Editing a minibinder against a DUF3846 domain-containing protein

The target is a DUF3846 domain-containing protein from a Kiritimatiellia bacterium.

Target sequence: MNNVLCLGGDAEARDSNERNAKMTRAKVLKIPARGEWSFDEVETDGEGCIQLEAMQSLVGGDIERWCLQGHGLDGLDLFLDEEGKLKEKSYNPKATILSMILLHDDCIVGDAFVCGSDAEGNSVGLTESQELALRRRLSDLGI

Starting binder: RWLLRRRGALGRLARRVGPRIPPAVWDDLERYESPRTIDAFLRIVEHADDIDEEAMRETLRALARL

Here is the predicted structure of the unmutated complex.
């Protein structure tokens, strides 16, 4: 009896909490210039969009966006400080290698992070499949 | 060091960047790496003012896996 009542109420409450958590928190991949990457949660606007202030705090400045491509990473964005080189921030080896596009002409400096994007171009949290793709890619690159 | 004697764009890049590369990293580049990987690595070192040997090795290992 208790399990049936709990499951009925818990299932509905659990579903509502899961939708609310997806709307209030967003999972991102943090890639600091020094040390290891990690998956963390950041605040949203309550509708799943990562707030600009949170993005700026993650990189320590105004943001610059780089689209990731290939290896299951299509639709993901890497963000960095647009003035990181002017500020003489440290080289970020993991972000530089993960971006691949920048290997031809440039490098990434400073703290960076990866998140998803929606059809309107808003920055949103990573899905479970996107997290898995990132973990696989990081492992394949040995970073 | 054959990279330092190489003619063309890769040789010029190697001579420009070479003073910043520790000998052990230079040995790895010349012994084990393709011209494409060497070019990518040297360009990164040129643009990364504060890259140290540990970061160079991490970068090179990752580039070699591409």
């Amino acid at each position: 009896m208790n399990n049936v009542l709990c499951l009925g109420g818990d299932a509905e409450a659990r579903d509502s909490n899961e939708r609310n958590a997806k709307m209030t928190r967003a999972k991102v991949l943090k890639i600091p210039a020094r040390g290891e990457w990690s998956f963390d949660e950041v605040e949203t606007d309550g509708e799943g969009c990562i707030q600009l202030e949170a993005m700026q705090s993650l990189v320590g400045g105004d943001i610059e966006r780089w689209c990731l491509q290939g290896h299951g990473l299509d639709g993901l964005d890497l963000f960095l400080d647009e003035e990181g080189k002017l500020k003489e921030k440290s080289y970020n080896p993991k972000a530089t290698i993960l971006s691949m596009i920048l290997l031809h002409d440039d490098c990434i400096v400073g703290d960076a992070f990866v998140c998803g994007s929606d059809a309107e171009g808003n920055s949103v949290g990573l899905t479970e499949s996107q997290e898995l793709a990132l973990r696989r890619r990081l492992s394949d690159l040995g970073i | 060091r054959w990279l330092l004697r190489r003619r063309g764009a890769l040789g010029r890049l190697a001579r420009r960047v070479g003073p910043r590369i520790p000998p052990a990293v230079w040995d790895d580049l010349e012994r084990y790496e393709s011209p494409r990987t060497i070019d990518a690595f040297l360009r990164i070192v040129e643009h990364a003012d504060d890259i140290d040997e540990e970061a160079m090795r991490e970068t090179l290992r990752a580039l070699a896996r591409l």

All the structures and binding outcomes here come from computation, and none has been measured.

The first step is R65L, and predicted binding stays about where it was. Arg65, in the binder's fourth helix, lies against the target's Leu141 and Gly142, while leucine reaches only Leu141. Binder Leu63 also lets go of target Ile97, and binder Leu66 of Leu141. The arginine's charge seems dispensable, but leucine brings no advantage, so the starting design remains the running best.

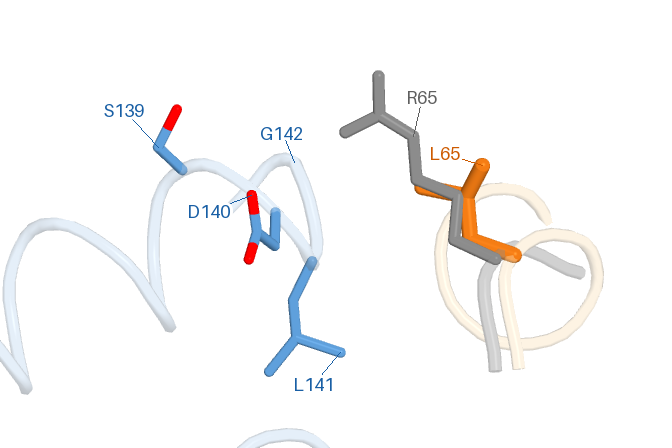
R65L near target Asp140, Leu141 and Gly142, with the old side chain in gray, the new one in orange and target residues in blue. Only one of the repeated predictions is pictured each time, with dashes for its possible hydrogen bonds; some don't hold up in repeat predictions, and the text doesn't count them.

With I44N, R65G and L66F together, the binder may well bind less avidly, according to the model. Ile44, in the third helix, normally rests on target Tyr91, and the terminal Leu66 on Met100 and Leu141. The variant cannot be placed reliably. Lost hydrophobic contact, a helix loosened by glycine or a bulky ring could each be responsible, and none of the edits is kept.

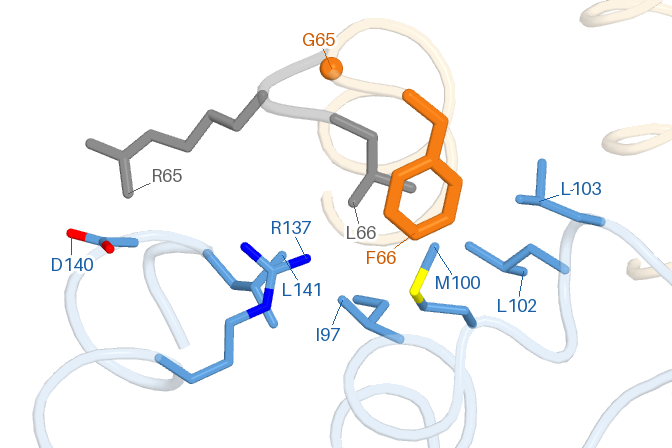
L66F and R65G near target Ile97, Met100, Leu102 and Leu141.

For A48G, predicted affinity is essentially retained. Ala48, in the loop between the third and fourth helices, touches target Tyr91, whereas glycine only grazes Cys107. Binder Asp50 loses its hold on Ser90 and Tyr91, and binder Glu58 settles against Lys94. The contacts do not make clear why the losses cost so little. Alanine stays.

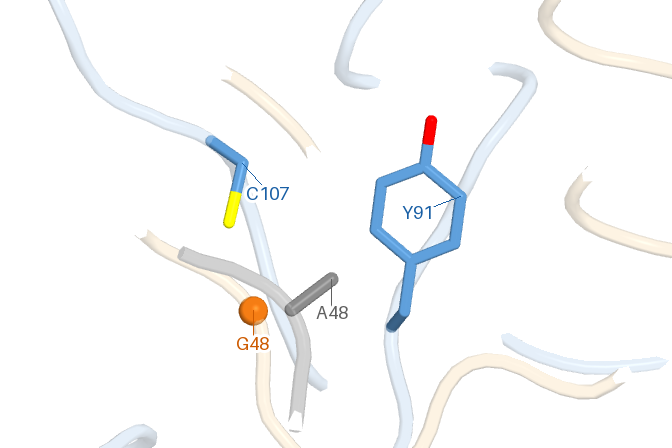
A48G beside target Tyr91 and Cys107.

Should E58N be made, recognition of the target is predicted to deteriorate. Glu58, in the fourth helix, lies on target Pro93 and forms a salt bridge with Lys94. The variant's position is uncertain, but a short, neutral, polar side chain plausibly gives up the ion pair without offering nonpolar surface in return. The edit is dropped.

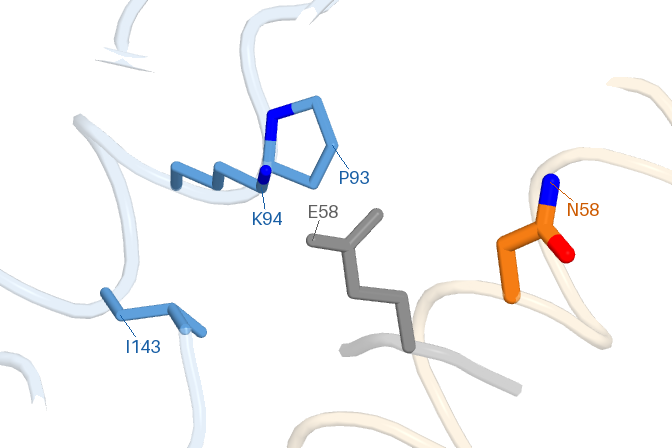
E58N near target Pro93, Lys94 and Ile143.

When it comes to I51V, E58K and L63I, predicted binding gets worse. Ile51, in the loop, ordinarily contacts target Tyr91, and Leu63 contacts Ile97. No dependable arrangement emerges for the variant. Lysine at 58 may be repelled by target Lys94, but the other edits reshape hydrophobic contacts, so the cause cannot be isolated. The starting design stands.

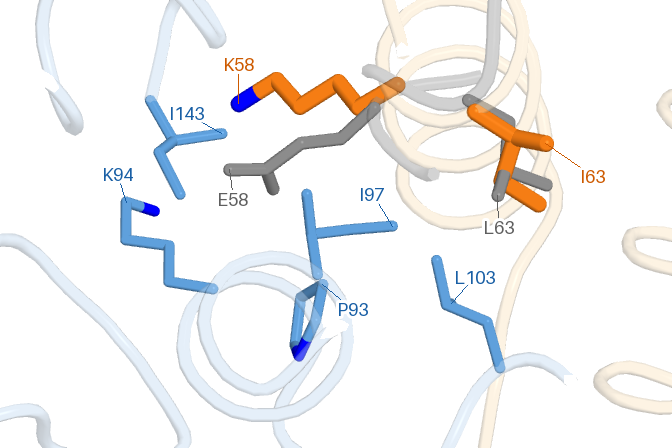
E58K and L63I near target Pro93, Lys94, Ile97 and Leu103, with the variant laid onto the earlier design's pose.

With I51L alone, the binder is expected to bind far less avidly. Ile51's contact with target Tyr91 gives way to a complex too uncertain to read. Leucine is the same size and similarly hydrophobic but branches farther from the backbone, so I infer that shape matters against this ring. Isoleucine is retained.

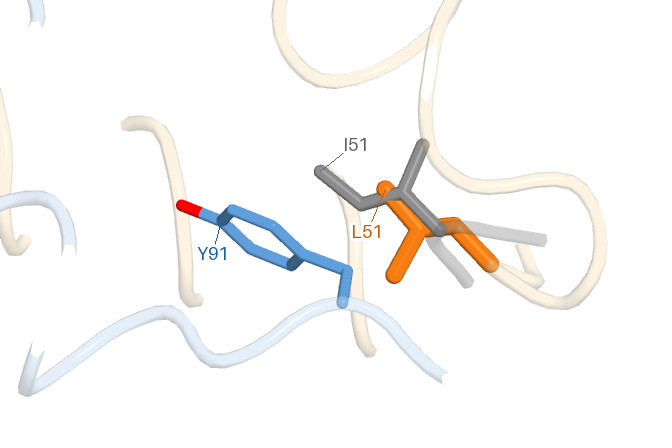
I51L beside target Tyr91.

For H47Q, predicted affinity improves over the running best. His47, in the third helix, hydrogen bonds to the backbone of target Asp105 and leans on Asp105 and Cys107. Glutamine keeps the hydrogen bond and leans on Asp106 instead, while binder Leu63 picks up Met100. A flexible side chain may fit this target loop more easily than a rigid ring. H47Q joins the running best.

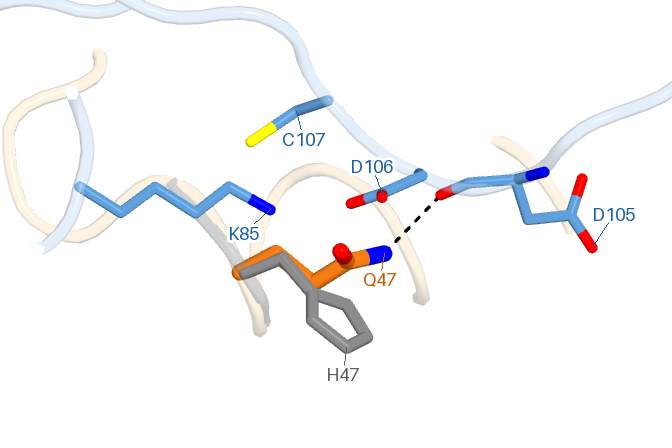
H47Q among target Lys85, Asp105, Asp106 and Cys107.

Should A62W be made, modelled recognition deteriorates sharply. Ala62, in the fourth helix, sits against target Ile97, and with tryptophan there is no trustworthy placement. Where a methyl group already reaches the target, an indole probably holds the two surfaces apart. Alanine stays.

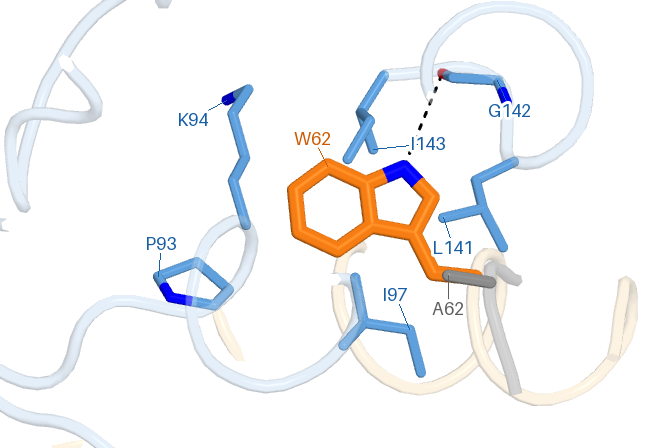
A62W near target Pro93, Ile97, Leu141 and Ile143.

As for D50I, predicted binding gets much worse. From the binder's loop, Asp50 touches and hydrogen bonds to target Ser90, and also bonds to the backbone of Tyr91. The variant has no well-defined binding mode. Isoleucine's side chain cannot hydrogen bond, and its branching may strain the loop, either of which could explain the loss. It is discarded.

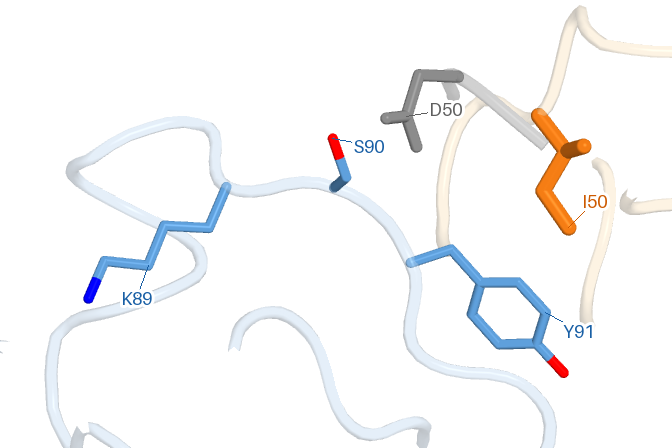
D50I beside target Lys89, Ser90 and Tyr91.

With T59D, the model suggests the binder will bind far less avidly. Thr59, in the fourth helix, hydrogen bonds to target Tyr91, and the aspartate variant cannot be positioned with confidence. Aspartate could accept a hydrogen bond too, but sheltering its charge beside the aromatic ring is probably costly. Threonine remains.

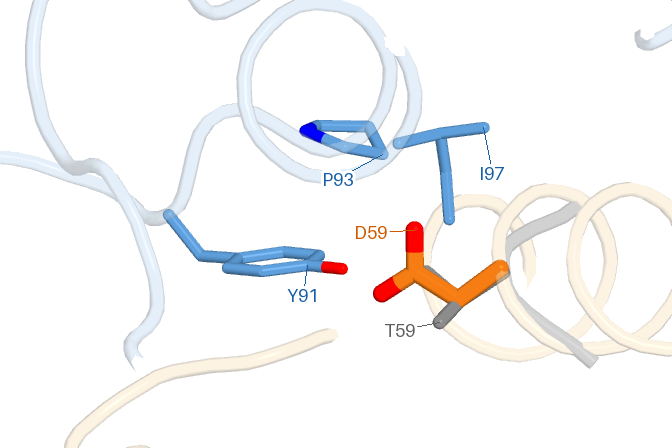
T59D near target Tyr91, Pro93 and Ile97, with the variant laid onto the earlier design's pose.

For R43L, Q47K and T59V together, predicted affinity is greatly diminished. Arg43, in the third helix, forms a salt bridge with target Asp105, Gln47 bonds to that residue's backbone, and Thr59 bonds to Tyr91. The new contacts cannot be read reliably. Leucine removes the charge, lysine replaces the amide and valine removes the hydroxyl, so the blame cannot be apportioned. All are dropped.

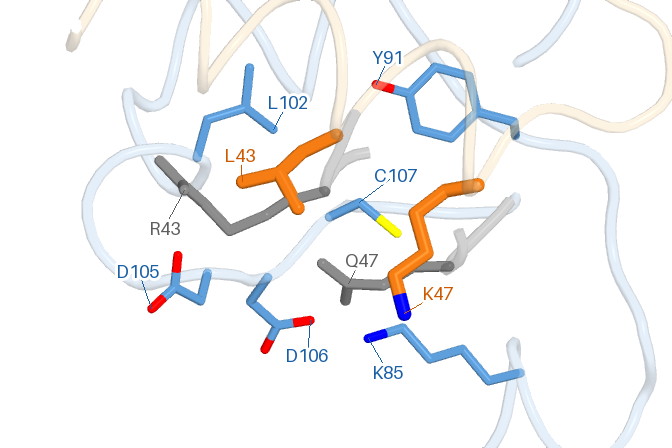
Q47K and R43L near target Lys85, Asp105, Asp106 and Cys107.

Should R36W be made, recognition is expected to deteriorate. Arg36, in the third helix, only brushes target Leu103, and tryptophan finds no lasting contact at all. That hardly explains the decline, though losing a positive charge near the target's acidic loop might contribute. Arginine is kept.

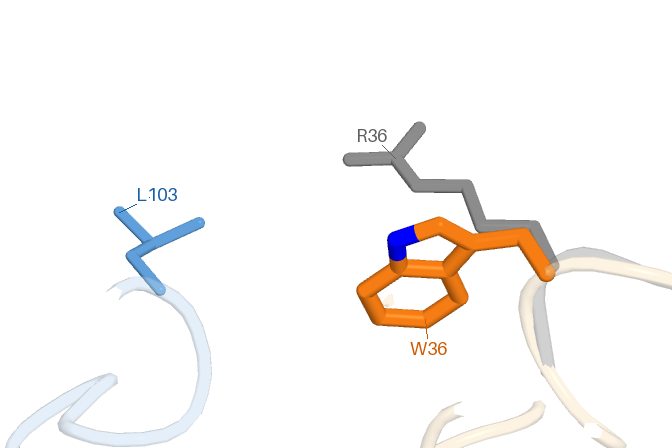
R36W near target Leu103.

Turning to Q47M, predicted binding stays roughly where it was. Methionine gives up glutamine's hydrogen bond to the target's Asp105 backbone but lies along Asp105, Asp106 and Cys107. Binder Ile44 and Leu63 gain Leu102, and binder Asp52 pairs with Arg34, while Leu63 loses Met100 and Leu66 loses Leu141. Packing apparently can stand in for the hydrogen bond, but without a gain, Gln47 stays.

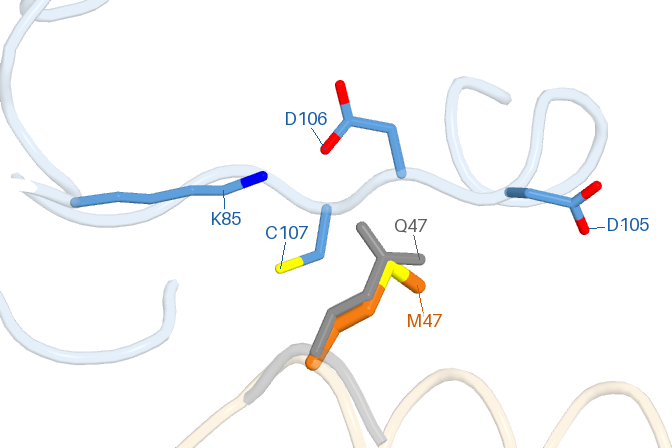
Q47M among target Lys85, Asp105, Asp106 and Cys107.

With E58I, the modelled binder may well bind more avidly. Glutamate's contacts with target Pro93 and Lys94, salt bridge included, are exchanged for isoleucine's contact with Ile97. Elsewhere, binder Ile44 reaches Asp106, Ala55 reaches Pro93 and Asp50 pairs with Arg34, while Leu63 leaves Ile97 and Met100 and Arg65 no longer rests on Leu141. Unlike asparagine, isoleucine seems to more than repay the lost ion pair with nonpolar surface. E58I is carried forward alongside H47Q.

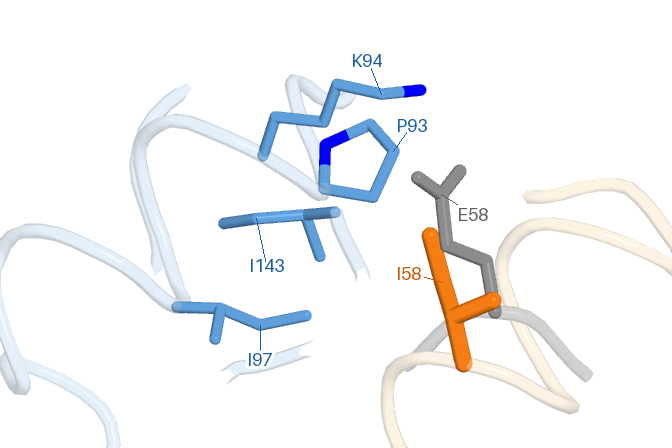
E58I near target Pro93, Lys94 and Ile97.

For D50E, predicted affinity is about the same as in the running best. Glutamate preserves the salt bridge to target Arg34 and the hydrogen bond to Ser90, and now bonds to Tyr91 main chain to main chain. Binder Asp49, however, comes close to the similarly charged Glu88. The site appears to tolerate a longer polar side chain, but the edit is not adopted.

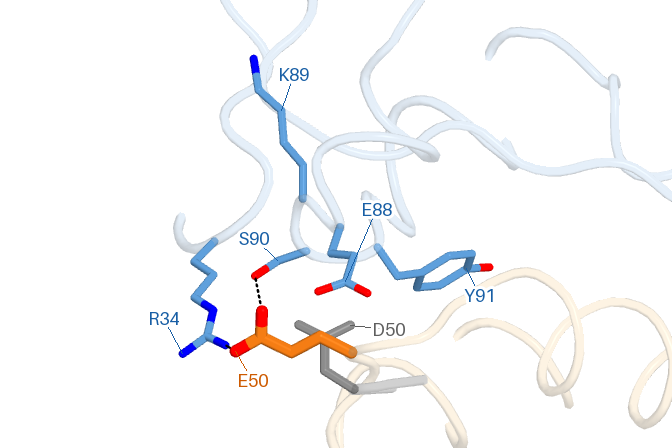
D50E among target Arg34, Glu88, Ser90 and Tyr91.

Should A55G be made, recognition is predicted to continue largely unaltered. Ala55, in the fourth helix, nestles against target Tyr91 and Pro93, which glycine scarcely reaches. Binder Ile44 loses Asp106, Asp50 loses Arg34, and Arg65 loses a hydrogen bond to the Leu141 backbone. Neither the methyl group nor these contacts seem essential. The running best is unchanged.

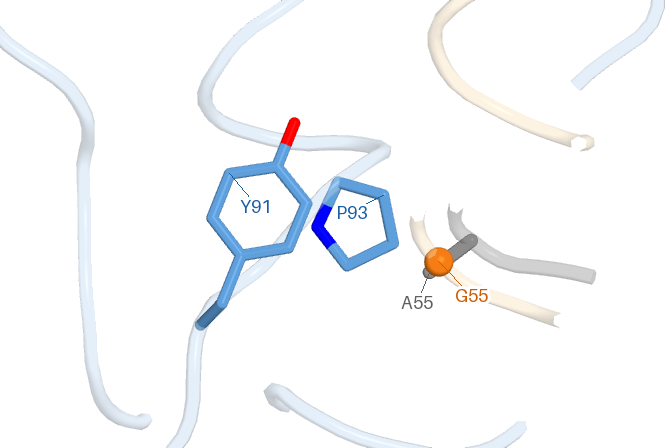
A55G beside target Tyr91 and Pro93.

When it comes to A55V, predicted binding gets far worse. Valine touches target Tyr91 and Pro93 just as alanine does, but binder Ile44 loses Asp106 and Leu66 comes away from Met100 and Leu103. Given that glycine is tolerated, I suspect the branched side chain is too bulky and shifts the helix enough to disturb its far end. The edit is rejected.

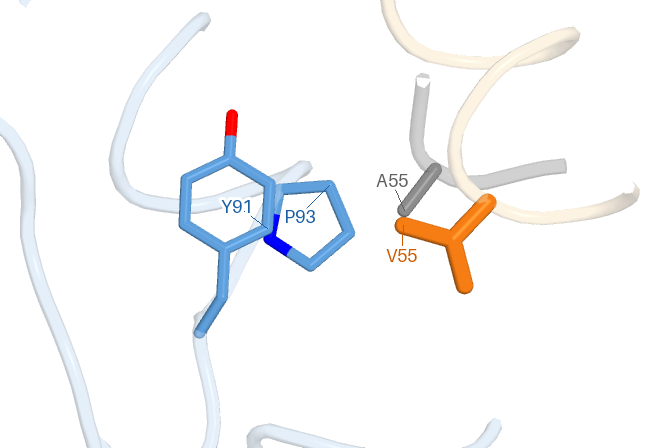
A55V beside target Tyr91 and Pro93.

With D49P, D50K and A55S, the binder is predicted to bind more avidly. Neither aspartate nor proline at loop position 49 holds a steady contact. Lys50 gives up target Arg34 and Ser90 to lie against Glu88 and hydrogen bond to its backbone, while its own main chain bonds to that of Tyr91. Ser55 keeps alanine's contacts with Tyr91 and Pro93, and binder Ile44 loses Asp106. Proline may stiffen the loop, and trading two acids for a base may suit Glu88, but no edit can be credited alone. All three are kept.

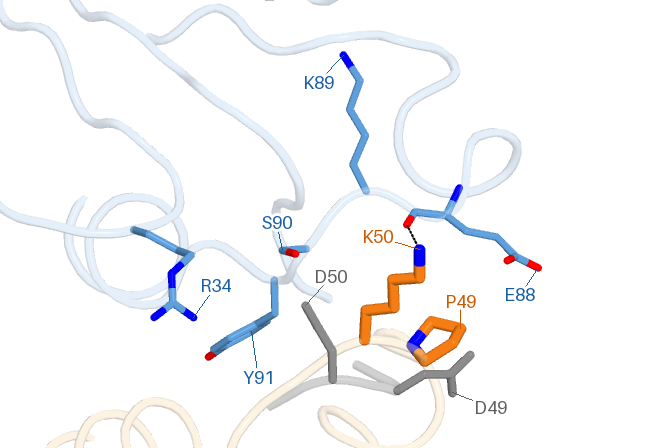
D50K and D49P near target Arg34, Glu88, Ser90 and Tyr91.

That design, carrying H47Q, D49P, D50K, A55S and E58I, is the best overall. Its predicted binding is far better than the starting design's, and its interface is modelled with confidence.

Final binder: RWLLRRRGALGRLARRVGPRIPPAVWDDLERYESPRTIDAFLRIVEQAPKIDEESMRITLRALARL

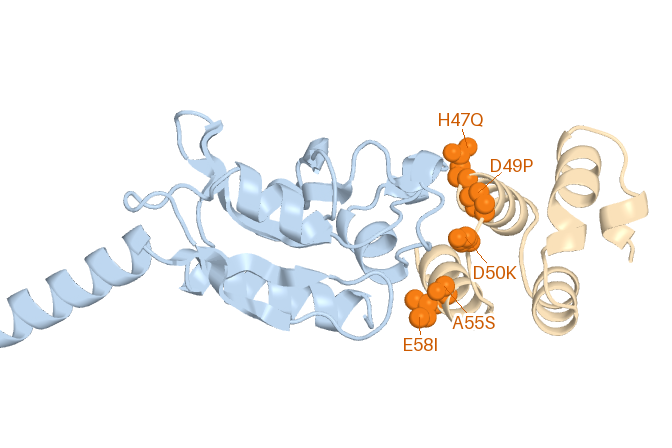
The whole final complex, with the target in pale blue, the binder in pale orange and side chains that differ from the start as orange spheres.

The predictions favor a binder that fits closely around the target's Tyr91, using Ile44, Ala48, Ile51, Ser55 and Thr59. Position 51 prefers isoleucine to leucine, 55 needs a small side chain, and 59 does better with threonine's neutral hydroxyl than with aspartate. Along the adjoining hydrophobic surface, the models favor isoleucine at 58, which ends up on target Pro93, and a small alanine at 62 against Ile97. Binder Leu63 covers Leu102, and Leu66 covers Met100, Leu102 and Leu103.

At the polar edges, the predictions favor a flexible, neutral residue at 47, where glutamine finally hydrogen bonds to target Lys85 and methionine does about as well. Position 50 suits a polar side chain of either charge, with lysine appearing in the best design beside Pro49. Binder Arg43 stays against Asp105, and Arg65, though replaceable by leucine, bonds to the Asp140 backbone. The changes the predictions discourage are extra bulk at 55 or 62, isoleucine at 50, leucine at 51, asparagine at 58, an acid at 59 and tryptophan at 36.